The target is transcription factor GTE12-like from Vigna unguiculata.

Target sequence: MSQKEWKKREKKRKVEDATRMDNCKRMQCWMMMKRLMVGRYAWVFKKNDLNKKIMSLRDIELKLKRLEYSKVDDFADDMRKVFSYPLGYPSKSEVHRIAREISQSFEFKWKTTKNKWILEKQNL

Starting minibinder: EEEEEEEEEELSLMKEEFEELMEEFEEEEGSDDPLSRIRDRLIYLLSVLEFILDLLKDPNTSPEERKIFRKWAIKFLDEIIEAREKYYLLKAKS

Computed backbone of the complex, before any changes:
Amino acid sequence: MSQKEWKKREKKRKVEDATRMDNCKRMQCWMMMKRLMVGRYAWVFKKNDLNKKIMSLRDIELKLKRLEYSKVDDFADDMRKVFSYPLGYPSKSEVHRIAREISQSFEFKWKTTKNKWILEKQNL
Amino acid sequence: EEEEEEEEEELSLMKEEFEELMEEFEEEEGSDDPLSRIRDRLIYLLSVLEFILDLLKDPNTSPEERKIFRKWAIKFLDEIIEAREKYYLLKAKS
Repeated sequence: MSQKEWKKREKKRKVEDATRMDNCKRMQCWMMMKRLMVGRYAWVFKKNDLNKKIMSLRDIELKLKRLEYSKVDDFADDMRKVFSYPLGYPSKSEVHRIAREISQSFEFKWKTTKNKWILEKQNL
Repeated sequence: EEEEEEEEEELSLMKEEFEELMEEFEEEEGSDDPLSRIRDRLIYLLSVLEFILDLLKDPNTSPEERKIFRKWAIKFLDEIIEAREKYYLLKAKS
């Protein structure tokens, strides 16, 4: 293995360490999810509860409580599954507009939060 | 030992207050009026406090993490108490 390849693998390992789920990160994920379950737009995501085949915020809530996320990105993937259902509504509908707005806000918050976790680990 | 006893007493008091506050407020269908917005904020804050208290009971929580979570629990409890006061002041006006 070349020295370039070894350094690339070391950087990847540090990112994986920084994005492993822990209780501090789990609390931050909880806050992100709960803001959507409570408030003026919660009705959009309650529609997911009507179909057991569709990921709901309640499913994510239970997985967070049950320690079922080993990596932070697994939580984000489940959040994206939750958004995919209302994003399937007609593009001019209020449901689709709200889901797009919330999905974009989530992705911005998620990118910012992940970058913080990675930078904190590198500084040690 | 003294710090652990004070910490345990503090957590017990926060848990009692949390349980009373949870019984006081119920989740309702969304509305855009000011009273409903405060109630929604209270329910959100209570759900975060509940999670923090669960983390403090988790045996895998390190001593360093426990200090952070206690600080957050106090902060959220203070915000809940303030919001509750505003809720009842507004309710009395209506």

Every structure and every effect on binding below is computed, not measured.

## Mutant 1: Val48Leu and Phe69His

Which way does predicted affinity move with Val48Leu and Phe69His in the binder?

Result: Sharply downward, so the starting design remains the template, the best design so far. Binder Phe69 rests against target Asn23, Cys24 and Met27, and the more polar histidine loses Met27. Binder Leu48 keeps target Met31 and, along with binder Phe76, gains Met27. These additions apparently fail to compensate, though neither edit can be blamed alone.

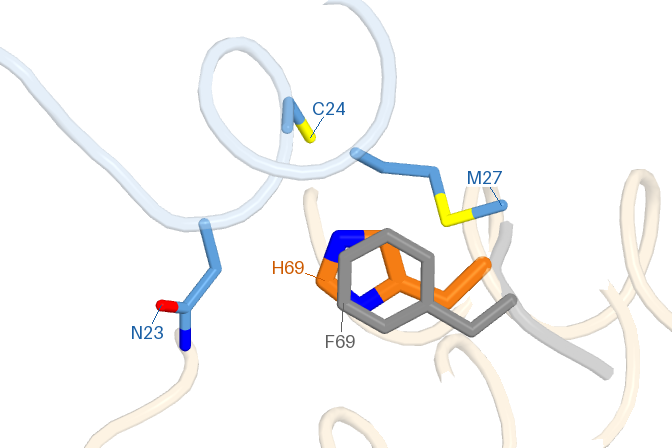
Phe69His beside target Asn23, Cys24 and Met27, with the old side chain gray, the new one orange and target residues blue. These views use one predicted model apiece and draw its polar contacts as dashes; the text goes by what most predictions agree on, which may be fewer bonds.

## Mutant 2: Glu65Val

Is Glu65Val predicted to bind better or worse than the template?

Result: Worse; modelled binding drops, and the edit is discarded. Glu65, in the binder's third helix, only grazes target Asn23 and Cys24, and valine makes no lasting contact. Losing the charge, or valine's poorer fit to a helix, may be responsible.

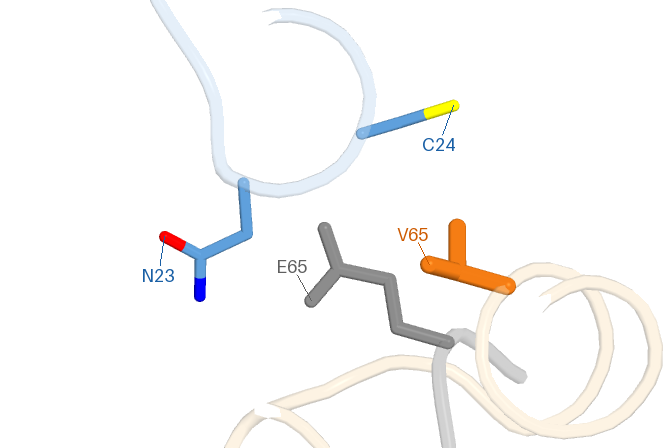
Glu65Val with target Asn23 and Cys24.

## Mutant 3: Ser47Gln and Phe51Val

True or false: Ser47Gln with Phe51Val changes predicted binding very little.

Result: False; it deteriorates badly, and the template stays. Binder Ser47 has a backbone hydrogen bond with target Trp30 and leans on Lys34, whereas glutamine only brushes them. Shrinking binder Phe51 keeps target Met27 and Trp30 but loses Arg26. Contacts also shift elsewhere, suggesting that the pair disturbs how the binder's second helix sits.

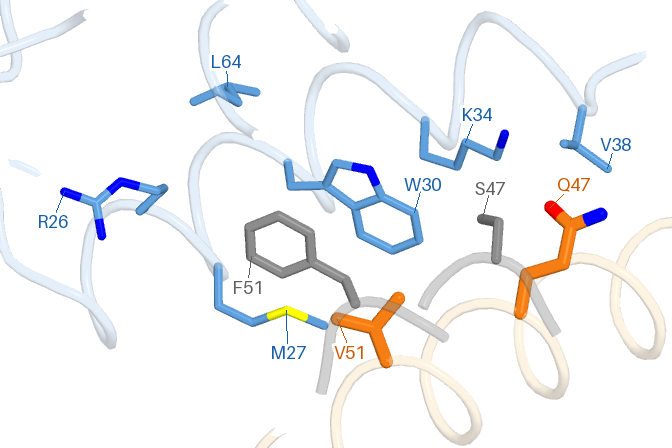
Ser47Gln and Phe51Val with target Arg26, Met27, Trp30 and Lys34.

## Mutant 4: Phe69Thr

After Phe69Thr, is the binder expected to bind more or less avidly?

Result: Less avidly, the prediction says, so the template keeps Phe69. Threonine holds none of the ring's contacts with target Asn23, Cys24 and Met27. It is probably too short and polar to cover this patch.

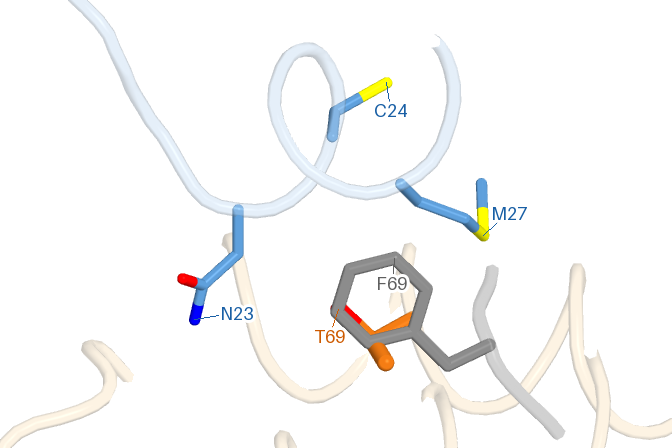
Phe69Thr with target Asn23, Cys24 and Met27.

## Mutant 5: Ser47Glu and Phe51Ile

Are Ser47Glu and Phe51Ile likely to hurt the interaction?

Result: Yes, predicted binding suffers greatly, and both are dropped. The mutant cannot be placed reliably on the target, so its contacts are unknown. Adding a charge and removing an aromatic ring beside target Trp30 could each contribute.

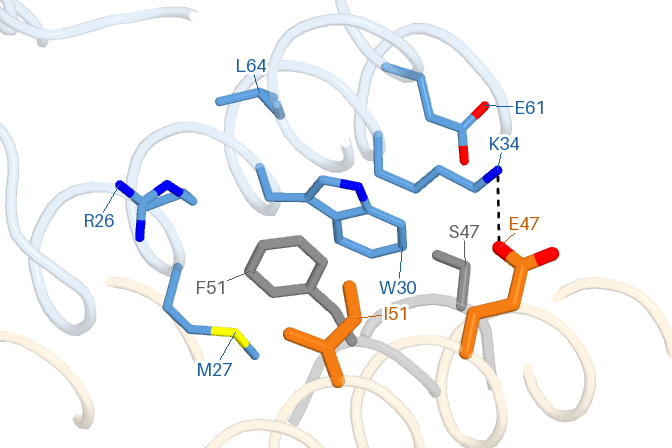
Ser47Glu and Phe51Ile with target Arg26, Met27, Trp30 and Lys34.

## Mutant 6: Phe51Asp and Glu65Ile

Where does computed affinity go with Phe51Asp and Glu65Ile?

Result: Far downward, leaving the template unchanged. No trustworthy binding arrangement emerges. Aspartate seems a poor substitute for a ring lying against target Met27 and Trp30, but binder position 65 also loses its acid, so the blame may be shared.

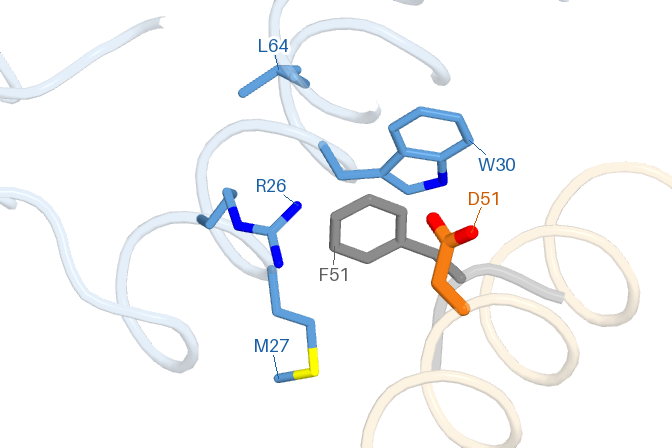
Phe51Asp, overlaid on the earlier design's pose, with target Arg26, Met27, Trp30 and Leu64.

## Mutant 7: Glu65Asp

Should we expect Glu65Asp to bind better or worse than the template?

Result: Neither; predicted binding is about the same, and Glu65 stays. Aspartate loses the faint contacts with target Asn23 and Cys24, just as valine does, yet without the penalty. Charge or polarity may matter more here than touch.

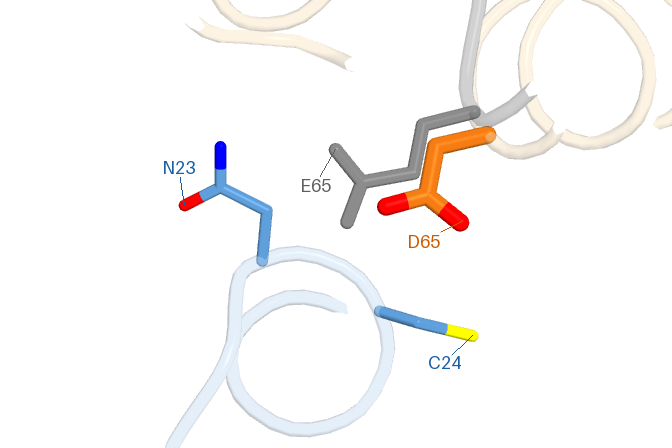
Glu65Asp with target Asn23 and Cys24.

## Mutant 8: Leu11Phe

True or false: Leu11Phe makes little difference to predicted binding.

Result: False; it improves, and this mutant becomes the template. Neither side chain at this position in the binder's first helix makes a stable target contact, so the contacts do not explain the gain.

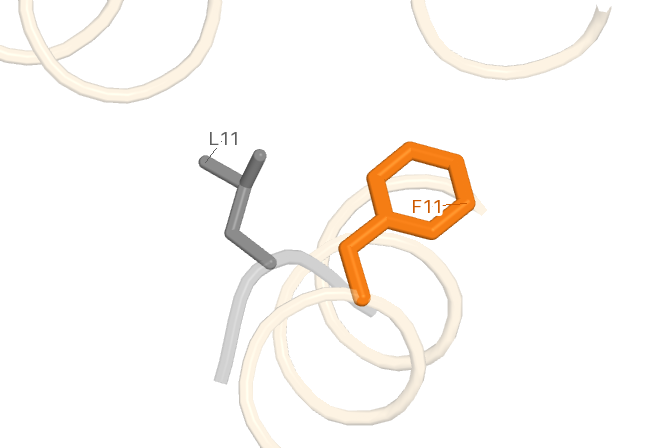
Leu11Phe, with the old binder overlaid on the new pose and no target residue near enough to draw.

## Mutant 9: Asp40Asn and Phe69Leu

With Asp40Asn and Phe69Leu, does the modelled binder hold on more or less avidly?

Result: More avidly, by prediction, and both edits join the template. Binder Asn40 settles against target Val38, which aspartate only skims. Binder Leu69 gives up target Asn23 but keeps Cys24 and, unlike histidine or threonine, Met27, suggesting that a hydrophobic side chain suffices without a ring. New contacts elsewhere include a salt bridge from binder Glu17 to target Lys116. Either edit could drive the gain.

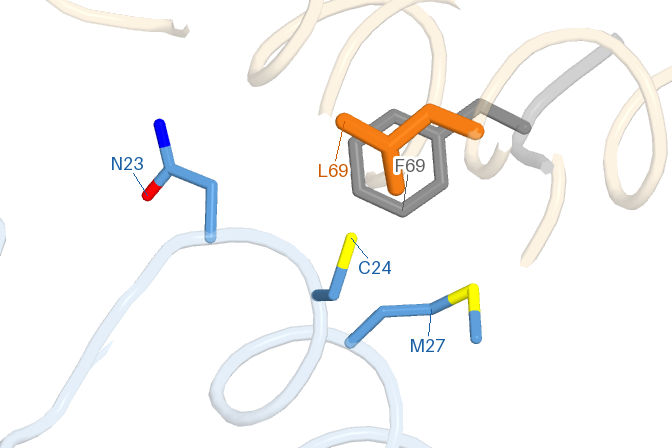
Phe69Leu with target Asn23, Cys24 and Met27.

## Mutant 10: Asp58Ser and Ala83Val

Would Asp58Ser and Ala83Val be expected to harm binding?

Result: No, they are predicted to help, and both enter the template. In a binder loop, position 58 trades a hydrogen bond to target Asn23 for a glancing contact with Leu67. Binder position 83 has no lasting target contact before or after. These contacts offer no clear reason for the improvement.

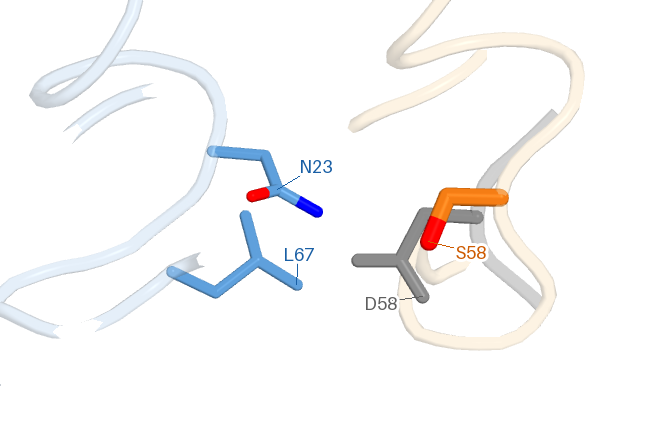
Asp58Ser with target Asn23 and Leu67.

## Mutant 11: Arg41Leu and Asn60Ser

In which direction do Arg41Leu and Asn60Ser move predicted affinity?

Result: Downward, so neither is kept. Binder loop position 60 swaps packing against target Leu67 for a hydrogen bond to Asn23, while binder position 41 stays unengaged. New salt bridges to target Lys109 and Lys116 do not rescue the mutant. The lost packing may matter, but the two edits cannot be separated.

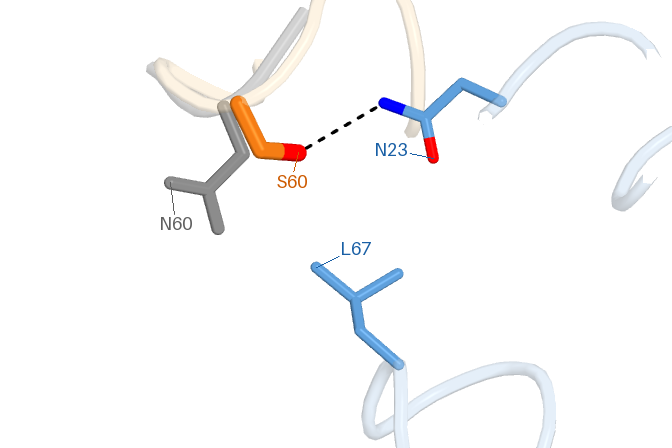
Asn60Ser with target Asn23 and Leu67.

## Mutant 12: Tyr44Glu and Trp72Phe

If you ordered Tyr44Glu with Trp72Phe, should you expect better or worse binding?

Result: Worse; computed binding falls, and the template stands. Binder Tyr44 spans target Met31, Lys34 and Arg35, while glutamate keeps only Arg35, forming a salt bridge. Binder position 72 touches target Met27 with either ring. A charge pair may be poor compensation for broad packing, although the smaller ring at 72 could also cost something.

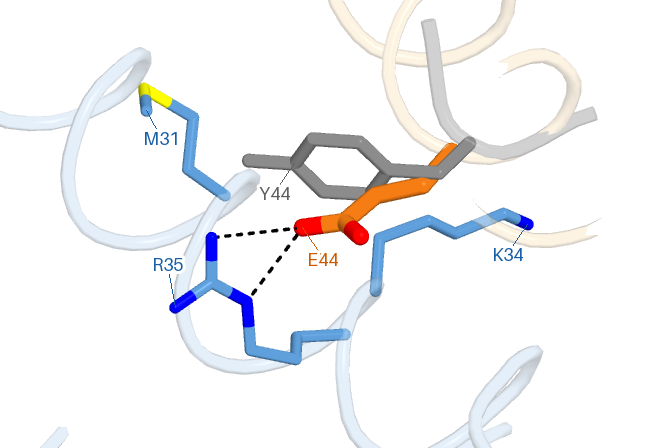
Tyr44Glu with target Met31, Lys34 and Arg35.

## Mutant 13: Asn40Phe

True or false: Asn40Phe leaves predicted binding much as it is.

Result: True, and the template keeps Asn40. In the current template, that residue only skims target Val38, Gly39 and Arg40. Phenylalanine merely brushes Val38, so its bulk seems to find little to pack against.

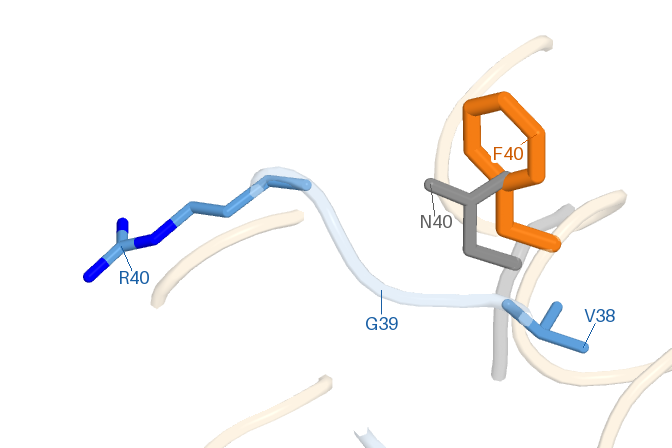
Asn40Phe with target Val38, Gly39 and Arg40.

## Mutant 14: Arg41Ala and Ile68Val

After Arg41Ala and Ile68Val, is modelled binding more or less avid?

Result: Apparently neither; the prediction is about the same, and the edits are not adopted. Binder Val68 preserves isoleucine's contact with target Cys24, and binder position 41 still has no steady partner. The trimmed atoms appear dispensable.

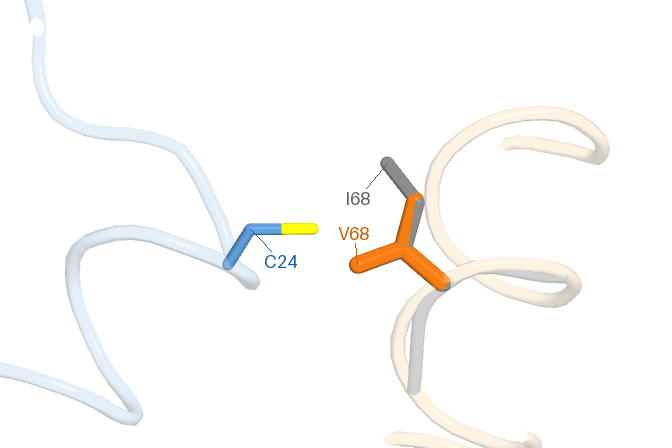
Ile68Val with target Cys24.

## Mutant 15: Gly30Ala and Asn40Asp

Is Gly30Ala with Asn40Asp likely to weaken the interaction?

Result: No, predicted binding holds steady, and so does the template. Binder position 30 loses faint contacts with target Arg40 and Trp43, while the restored binder Asp40 rests on target Val38. This hints that Phe69Leu matters more than Asp40Asn in mutant 9, though the accompanying edit prevents a clean test.

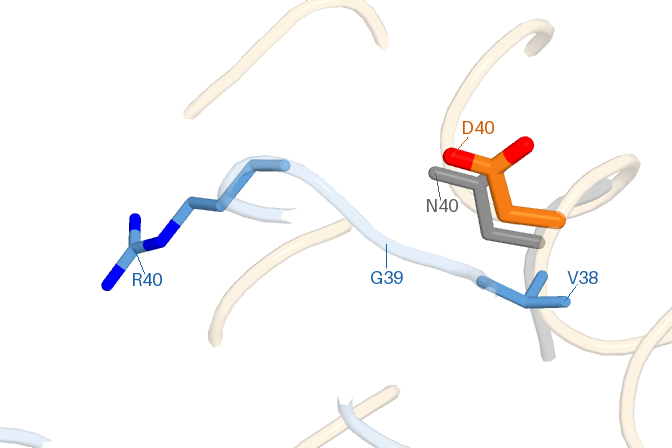
Asn40Asp with target Val38, Gly39 and Arg40.

## Mutant 16: Asn40His

Which way does Asn40His shift computed affinity?

Result: Nowhere much, and the edit is left out. Histidine lies against target Arg40, replacing asparagine's light contacts along that loop. Binder position 40 appears tolerant of quite different chemistry.

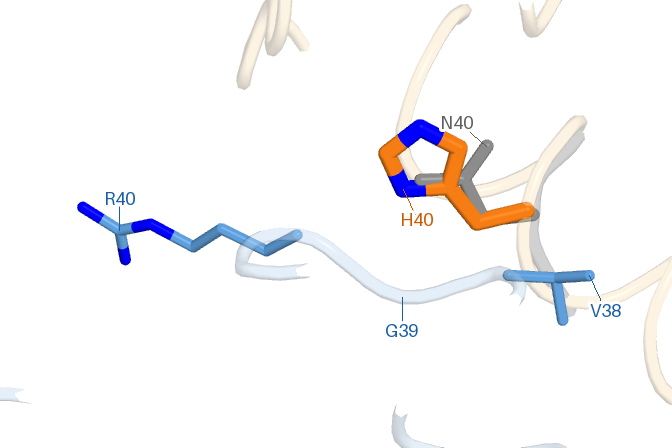
Asn40His with target Val38, Gly39 and Arg40.

## Mutant 17: Gly30Arg

Is Gly30Arg expected to bind better or worse than the template?

Result: Neither; predicted binding is similar, so Gly30 stays. Arginine in this binder loop loses glycine's slight contacts with target Arg40 and Trp43 and finds no stable replacement. Binder Glu10 newly meets target Glu120, without evident benefit.

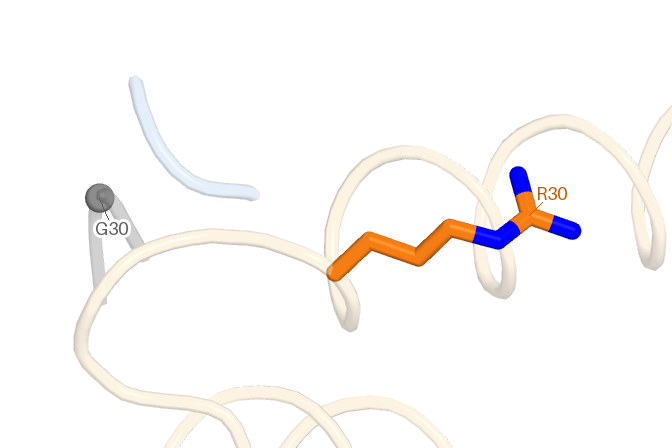
Gly30Arg, with the old binder overlaid on the new pose and no target residue near enough to draw.

## What the target wants

The best design overall is mutant 10, which carries Leu11Phe, Asp40Asn, Asp58Ser, Phe69Leu and Ala83Val. It is predicted to bind far better than the start, with a confidently modelled interface.

Final sequence: EEEEEEEEEEFSLMKEEFEELMEEFEEEEGSDDPLSRIRNRLIYLLSVLEFILDLLKSPNTSPEERKILRKWAIKFLDEIIEVREKYYLLKAKS

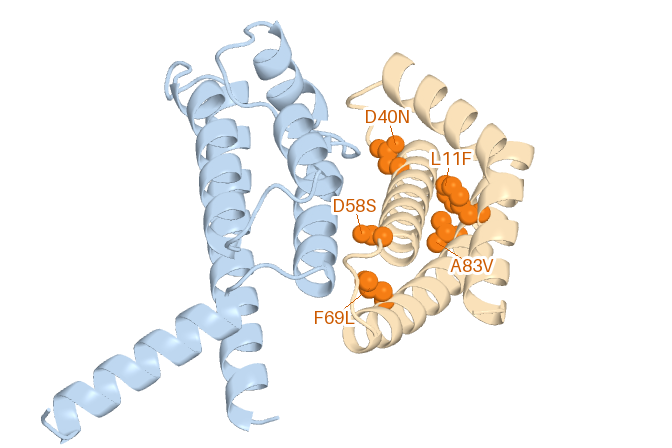
The final complex, with the target pale blue, the binder pale orange and side chains that differ from the start as orange spheres.

The predictions favor hydrophobic cover for the target helix bearing Cys24, Met27, Trp30 and Met31. On the binder's second helix, that means aromatic Tyr44 and Phe51, with a small Ser47 hydrogen bonding to target Trp30, although the evidence for all three comes from paired edits. Binder Val48, Ile52, Ile68, Trp72 and Phe76 add further packing. At binder position 69, the favored side chain is hydrophobic and reaches target Met27, as leucine does.

Around this core, the predictions favor an acid at binder position 65 and perhaps Asn60 against target Leu67. Binder Glu29 and Asp32 form salt bridges to target Lys46 and Arg40, respectively, though their value is untested. Binder positions 30 and 40 tolerate the changes tried, while Phe11 and the pair Ser58 and Val83 bring gains that contacts do not explain.

The changes to avoid, by these predictions, are polar residues at binder position 69, branched hydrophobic residues at 65, longer side chains at 47, and loss of the rings at 44 or 51.